# Reading a minibinder's interface with THEM4

The target is acyl-coenzyme A thioesterase THEM4 from Streptomyces: MTPTADGLVGHCTLGIAHEGPPGYGHGGMSAMLLDELMGRACAAAGTPGLTVSLQMRYHRPVPLEKPLRILVRVTGTDDRKIFVSGSITTQTDPDANLVTADGVFIAPDPHRTRTLFPGLQAER

The starting design is a 72-residue minibinder: MASRSASLEVEEEDEDGVTYKVTLRATLEDGNTYTMSFEFSLPRARARRLARSFYRGFLRLFSRLLADALRR

Co-folded model of the target and the binder:
């Protein structure tokens, strides 16, 4: 299946330098990966925005040295808010979520974009 | 850092969009190897420009991961 414009798939393997609990990845690494990919999913969907909140659910520890799959998807919008969901699994067990997350991003107000977000000035 | 590589490649094109894969790899002086890859689809009209922007962003993300590894 070809990925849709509202979703993004990442793959990575964490190493010993990213260890939190022995043999497992630090939870902050999971949050950083999900936040980055969620922001990219917003941009791919045509609604770039900045993170307002990120709610993490750590179901199982993320193993080191195993290929991971990270999935993010825009699930909806409300005015300037963009809702995104995400998950991390191993590639060999994609039905067993290790981490899930729900993010809220904010698209800039078109009338205030240059003031609050100078780097988001867009030319068509 | 002992070695690193990065690539941005087109995996698929059709009338609806372009699918890219970014692959990043580094072997640090501690002997550990770090890898990341990302697959994503972009609308055809702006695909190349957005893909290069994503590539640079993923390079920055990877650099943060490597810097964290070097601080231990």
């Amino acid at each position: 299946m070809t990925p849709t414009a509202d979703g993004l798939v990442g793959h990575c393997t964490l190493g010993i330098a990213h260890e939190g609990p022995p043999g497992y990845g630090h939870g902050g690494m999971s949050a950083m990966l999900l936040d980055e990919l969620m922001g990219r999913a917003c941009a791919a969907a045509g609604t770039p925005g900045l993170t307002v909140s990120l709610q993490m659910r750590y179901h199982r520890p993320v193993p080191l040295e195993k290929p991971l799959r990270i999935l993010v998807r825009v699930t909806g919008t409300d005015d300037r808010k963009i809702f995104v969901s995400g998950s991390i699994t191993t590639q060999t067990d994609p039905d067993a979520n290790l981490v899930t997350a729900d993010g809220v991003f904010i698209a800039p107000d078109p009338h205030r974009t240059r003031t609050l977000f100078p780097g988001l000035q867009a030319e068509r | 850092m002992a070695s690193r590589s990065a690539s941005l490649e087109v995996e698929e094109e059709d009338e609806d969009g372009v699918t890219y894969k970014v692959t990043l790899r580094a072997t640090l002086e501690d002997g550990n190897t770090y890898t990341m890859s990302f697959e994503f689809s972009l609308p055809r009209a702006r695909a190349r420009r957005l893909a290069r922007s994503f590539y640079r962003g993923f390079l920055r993300l990877f650099s943060r991961l490597l810097a964290d590894a070097l601080r231990r």

The site combines a target strand carrying L8 and H11, a helical surface including M32, L37 and R40, and neighboring loops. The binder meets it with its third strand and its helix. All structures here are computed, so every binding outcome is a prediction rather than a measurement.

Each step mutates the running best, which changes only where stated. Residues belong to the binder unless marked as the target's.

## Step 1

What does E39D+L65H do?

Result: By the model, binding becomes less likely. E39 originally rests against target H11, and L65 against target H18, M29 and M32, but the variant has no reliable placement. Histidine may suit the methionines poorly, though either mutation could be responsible.

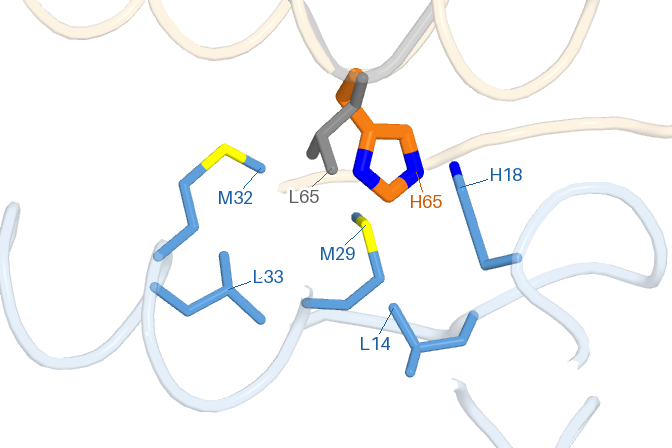
L65H overlaid on the earlier pose, with the old side chain gray, the new one orange, and target H18, M29 and M32 blue. The close-ups each come from a single predicted structure, whose polar contacts are dashed; some don't hold up in repeat predictions, and the text doesn't count them.

## Step 2

How does E39K fare on the third strand?

Result: The variant is less likely to bind in the model, and its position is uncertain. A positive charge may be less welcome than glutamate beside target H11.

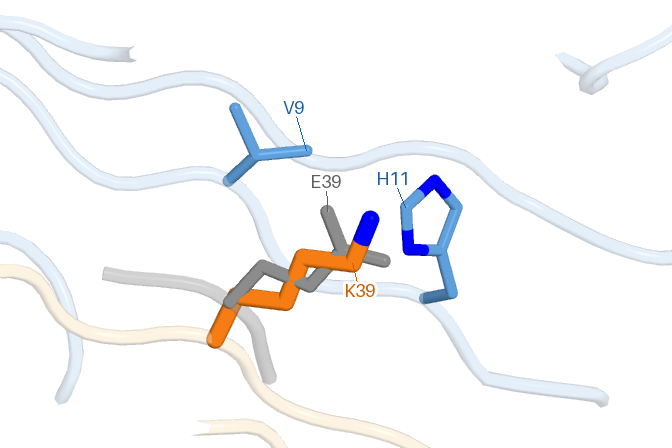
E39K overlaid on the earlier pose, near target V9 and H11.

## Step 3

What follows from S41R, farther along that strand?

Result: The model makes binding far more likely, and this becomes the running best. Serine touches target P3, whereas arginine lies against target T4, perhaps helped by its longer reach. F38, E39 and L61 gain contacts with target G10, P3 and L33 respectively, while Y34 leaves target A17 and L65 leaves target M29.

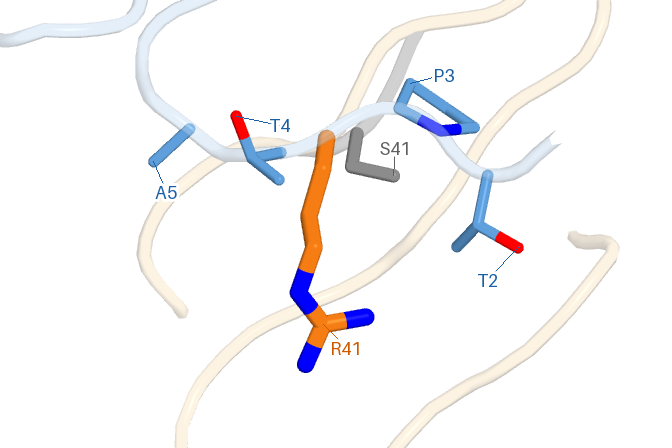
S41R beside target P3 and T4.

## Step 4

What is the effect of F38T?

Result: Predicted binding is far less likely. F38 covers target G10 and L37, and with threonine no dependable arrangement emerges. The ring probably fills space over the glycine that a small polar side chain cannot.

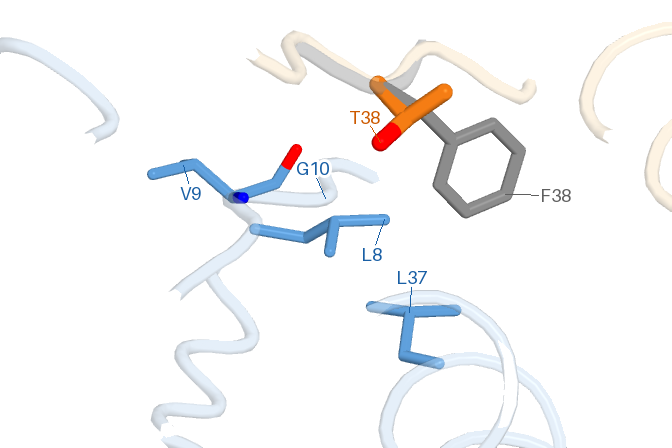
F38T overlaid on the earlier pose, near target G10 and L37.

## Step 5

What happens with D68P, late in the helix?

Result: This design is far more likely to bind, by the model, and becomes the running best. Aspartate only grazes target A17, H18 and M29, while proline settles against target A17 and H18. Proline often disrupts helices, but here its compact, uncharged ring seems to fit the target loop.

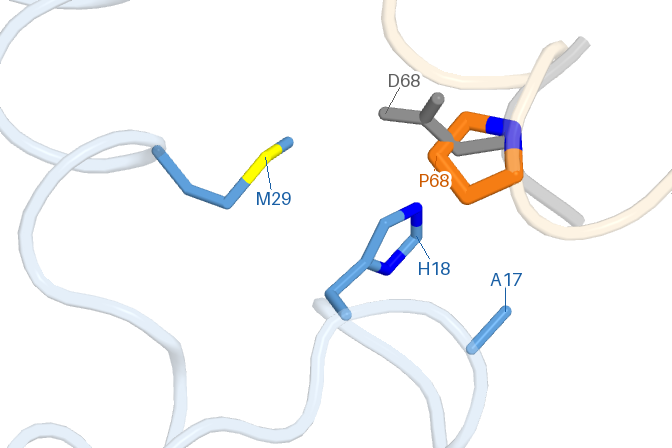
D68P with target A17, H18 and M29.

## Step 6

How does R64Q compare?

Result: The modeled chance of binding is about the same, so R64 stays. Both side chains lean from the helix onto target M32, suggesting that this contact needs no positive charge.

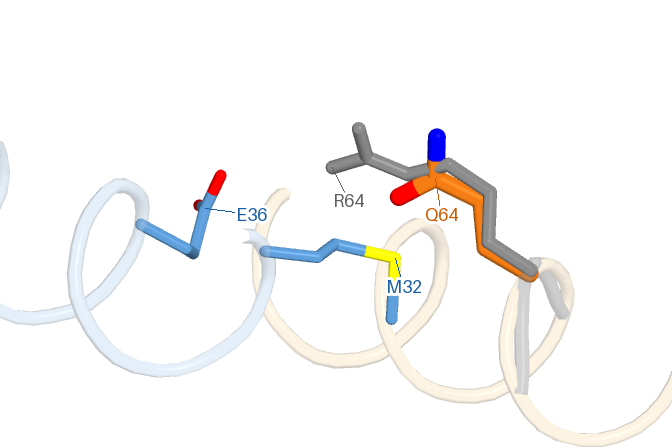
R64Q near target M32 and E36.

## Step 7

What does P68A do?

Result: Binding becomes far less likely in the model. Alanine only brushes target A17 and H18, although L65 regains target M29. Since alanine is also uncharged, proline's advantage probably comes from its shape.

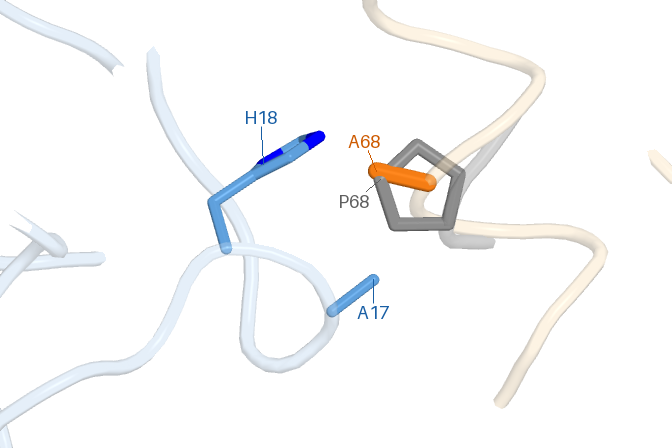
P68A beside target A17 and H18.

## Step 8

How does M36Q fare on the third strand?

Result: The model finds it far less likely to bind and cannot place it reliably. M36 lies against target C12, a nonpolar pairing that glutamine's amide probably cannot replace despite its similar length.

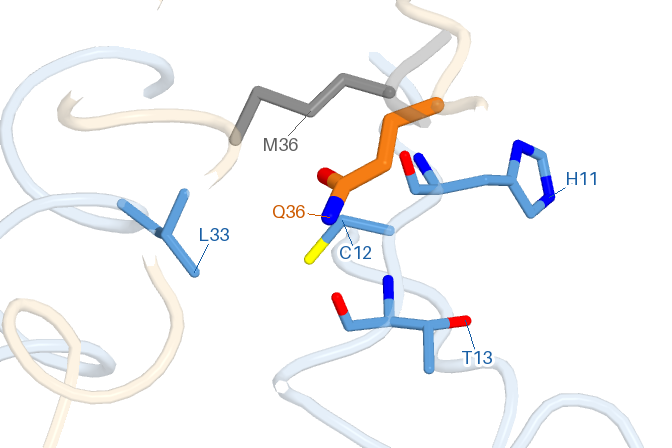
M36Q overlaid on the earlier pose, near target C12 and L33.

## Step 9

What comes of S37Q+R41D?

Result: The pair is predicted to make binding far less likely. Q37 keeps the backbone hydrogen bond to target H11. D41 loses arginine's contact with target T4 and only skims target A5 and A44, while E39 leaves target P3. The shorter, acidic residue is a plausible cause, but neither mutation is tested alone.

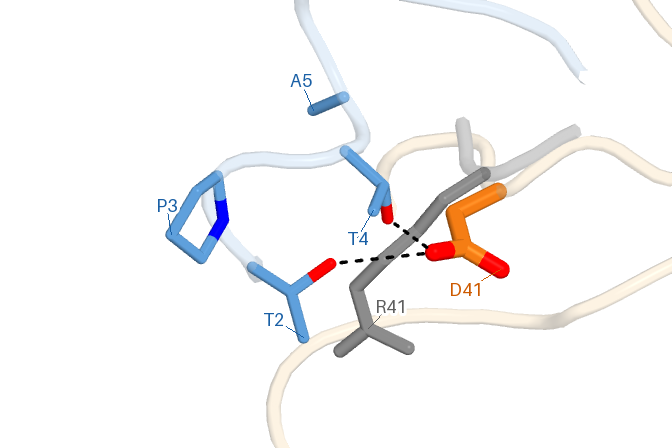
R41D with target P3, T4 and A5.

## Step 10

What about E39L+R72L?

Result: By the model, this variant is far less likely to bind, with no clear docking position. In the running best, E39 touches target P3 and bonds backbone to backbone with target V9, while terminal R72 meets target I16 and A17. Disturbing either region could explain the loss.

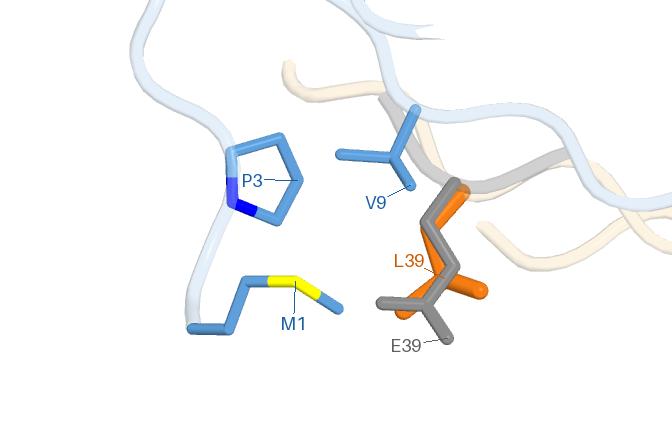
E39L overlaid on the earlier pose, near target P3 and V9.

## Step 11

What does A69E do in the helix?

Result: It leaves the design far less likely to bind in the model. Alanine lightly touches target A17, but glutamate finds no lasting partner. P68 loses target A17 and H18, and E39 loses target P3, while F58 and L65 gain contacts on the target's helical surface. A larger, charged residue may push the binder off the loop.

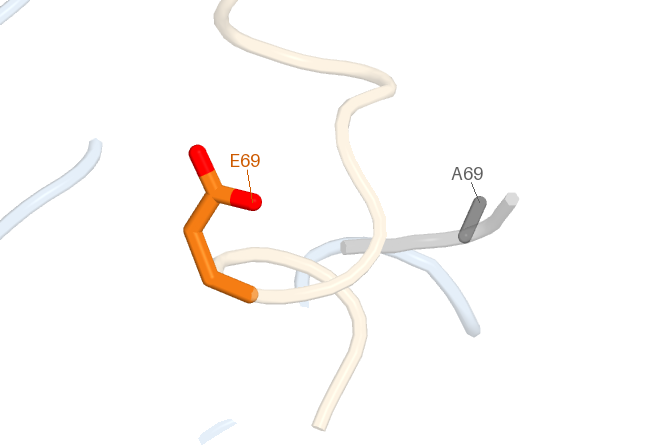
A69E with the old binder overlaid on the new pose and no target residue near enough to draw.

## Step 12

How does E12R+F38S fare?

Result: Modeled binding is far less likely, and no trustworthy pose forms. E12, on the first strand, hardly reaches target T2, whereas F38 sits against target G10 and L37. Losing the ring is the likelier cause given F38T, although E12R may contribute.

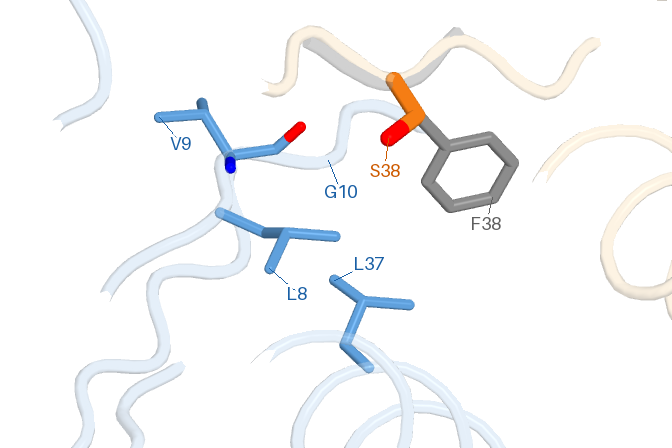
F38S overlaid on the earlier pose, near target G10 and L37.

## Step 13

What follows from T35F+L61R?

Result: The model rates the design far less likely to bind. Position 35 stays peripheral. On the helix, R61 keeps leucine's contacts with target M32 and E36 and forms a salt bridge to the latter, but loses target L33. Y34 and F62 gain contacts as R64, L65 and R72 lose them. The salt bridge may not repay this rearrangement, though the mutations' effects cannot be separated.

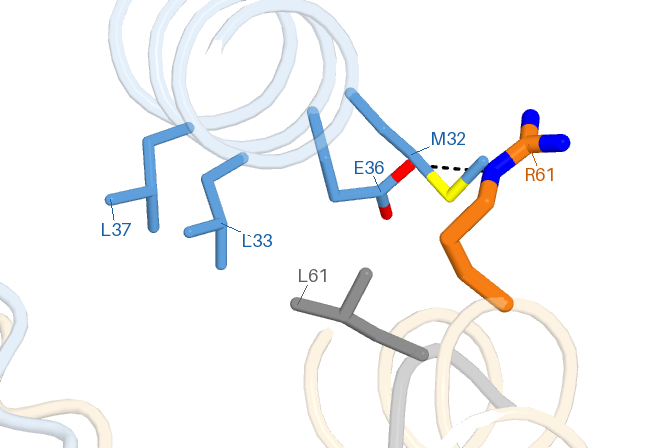
L61R among target M32, L33, E36 and L37.

## Step 14

What is the effect of R64E?

Result: Binding is about as likely as before, by the model, and R64 remains. Glutamate still rests on target M32, so this contact appears indifferent to charge.

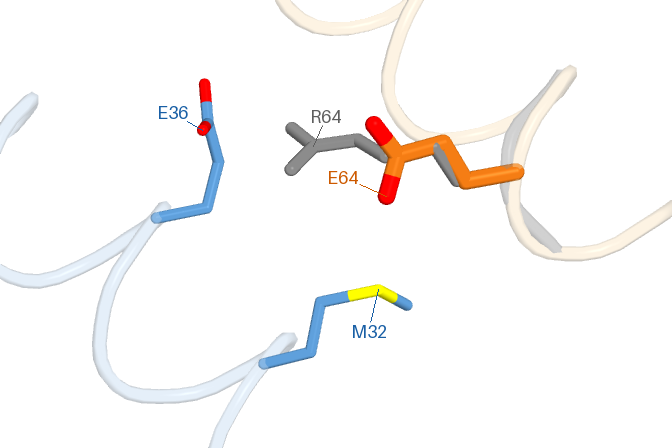
R64E near target M32 and E36.

## Step 15

What does E39D do alone?

Result: The predicted likelihood of binding is essentially unchanged, and E39 stays. Aspartate preserves the contact with target P3 and the backbone bond to target V9. This casts suspicion on L65H in step 1, although the running best has since changed.

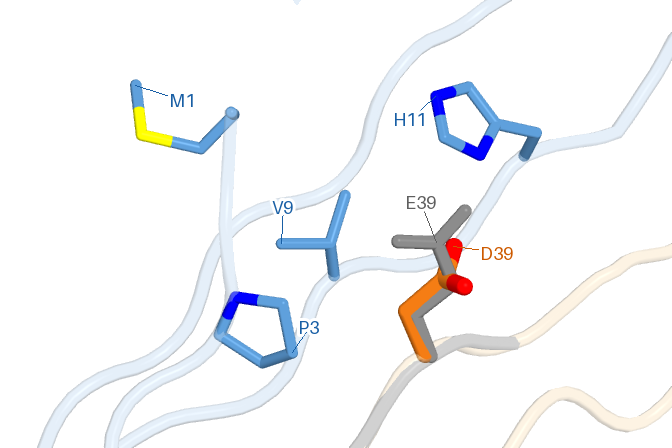
E39D with target P3, V9 and H11.

## Step 16

How does E12H+S37T compare?

Result: The model finds it about equally likely to bind, so neither mutation is kept. H12 loses a faint contact with target T2. T37 retains the backbone bond to target H11 and adds a further hydrogen bond to it, without evident net benefit.

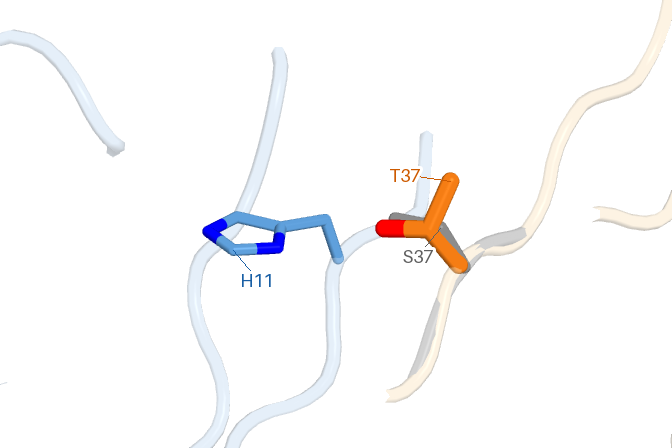
S37T beside target H11.

## Step 17

What comes of T35L+S37Y?

Result: Binding is more likely, by the model, and both mutations enter the running best. L35, like threonine, only skirts target H11, C12 and T13. Y37 keeps the backbone bond, lies against target H11 and hydrogen-bonds to target Q91. Tyrosine's ring and reach offer a plausible explanation, but its contribution is not isolated.

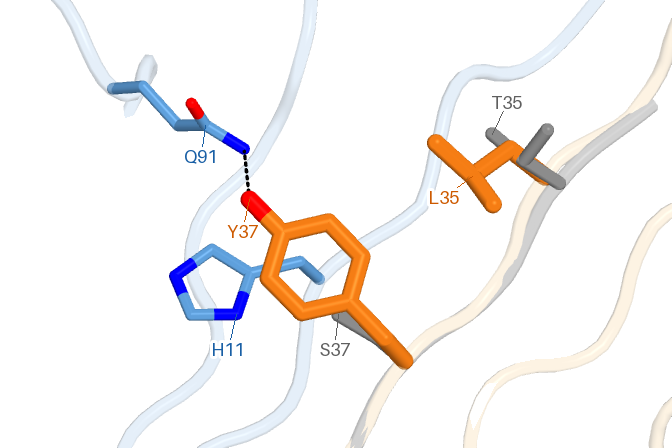
T35L+S37Y with target H11 and Q91.

## Step 18

What happens with F38W?

Result: The variant is far less likely to bind in the model. Tryptophan keeps target G10 and L37 and also reaches target L33 and I70. F58 gains target L37, but Y37 loses its bond to target Q91. The added contacts do not explain the drop, though the larger ring may strain the fit.

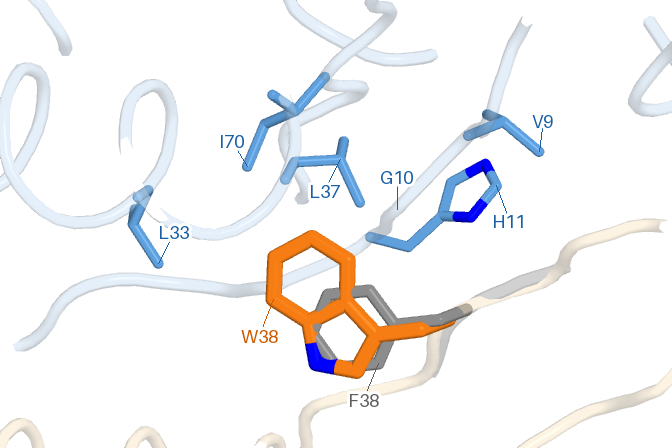
F38W among target G10, L33, L37 and I70.

## What does this target want from a binder?

The best design carries T35L+S37Y+S41R+D68P and is far more likely to bind than the start, by the model.

Its sequence is: MASRSASLEVEEEDEDGVTYKVTLRATLEDGNTYLMYFEFRLPRARARRLARSFYRGFLRLFSRLLAPALRR

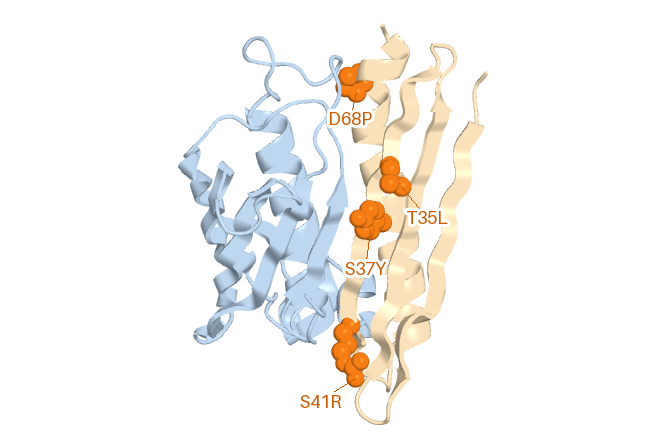
The final complex, with the target pale blue, the binder pale orange, and side chains that differ from the start as orange spheres.

The predictions favor a strand that pairs with the backbone of target V9 and H11. Along it they prefer methionine at 36 against target C12, phenylalanine at 38 over target G10 and L37, and arginine at 41 against target T4. Tyrosine at 37, tested together with leucine at 35, is also favored.

On the helix, they favor proline at 68 against target A17 and H18. Nonpolar F54, F58, L61 and L65 line the rest of that face, although none is tested alone. Position 64 accepts arginine, glutamine or glutamate, and strand position 39 accepts either acid.

The predictions argue against small polar residues or tryptophan at 38, glutamine at 36, lysine at 39, alanine or aspartate at 68, and glutamate at 69. Histidine at 65, aspartate at 41 and arginine at 61 are also suspect, but only on the evidence of paired mutations.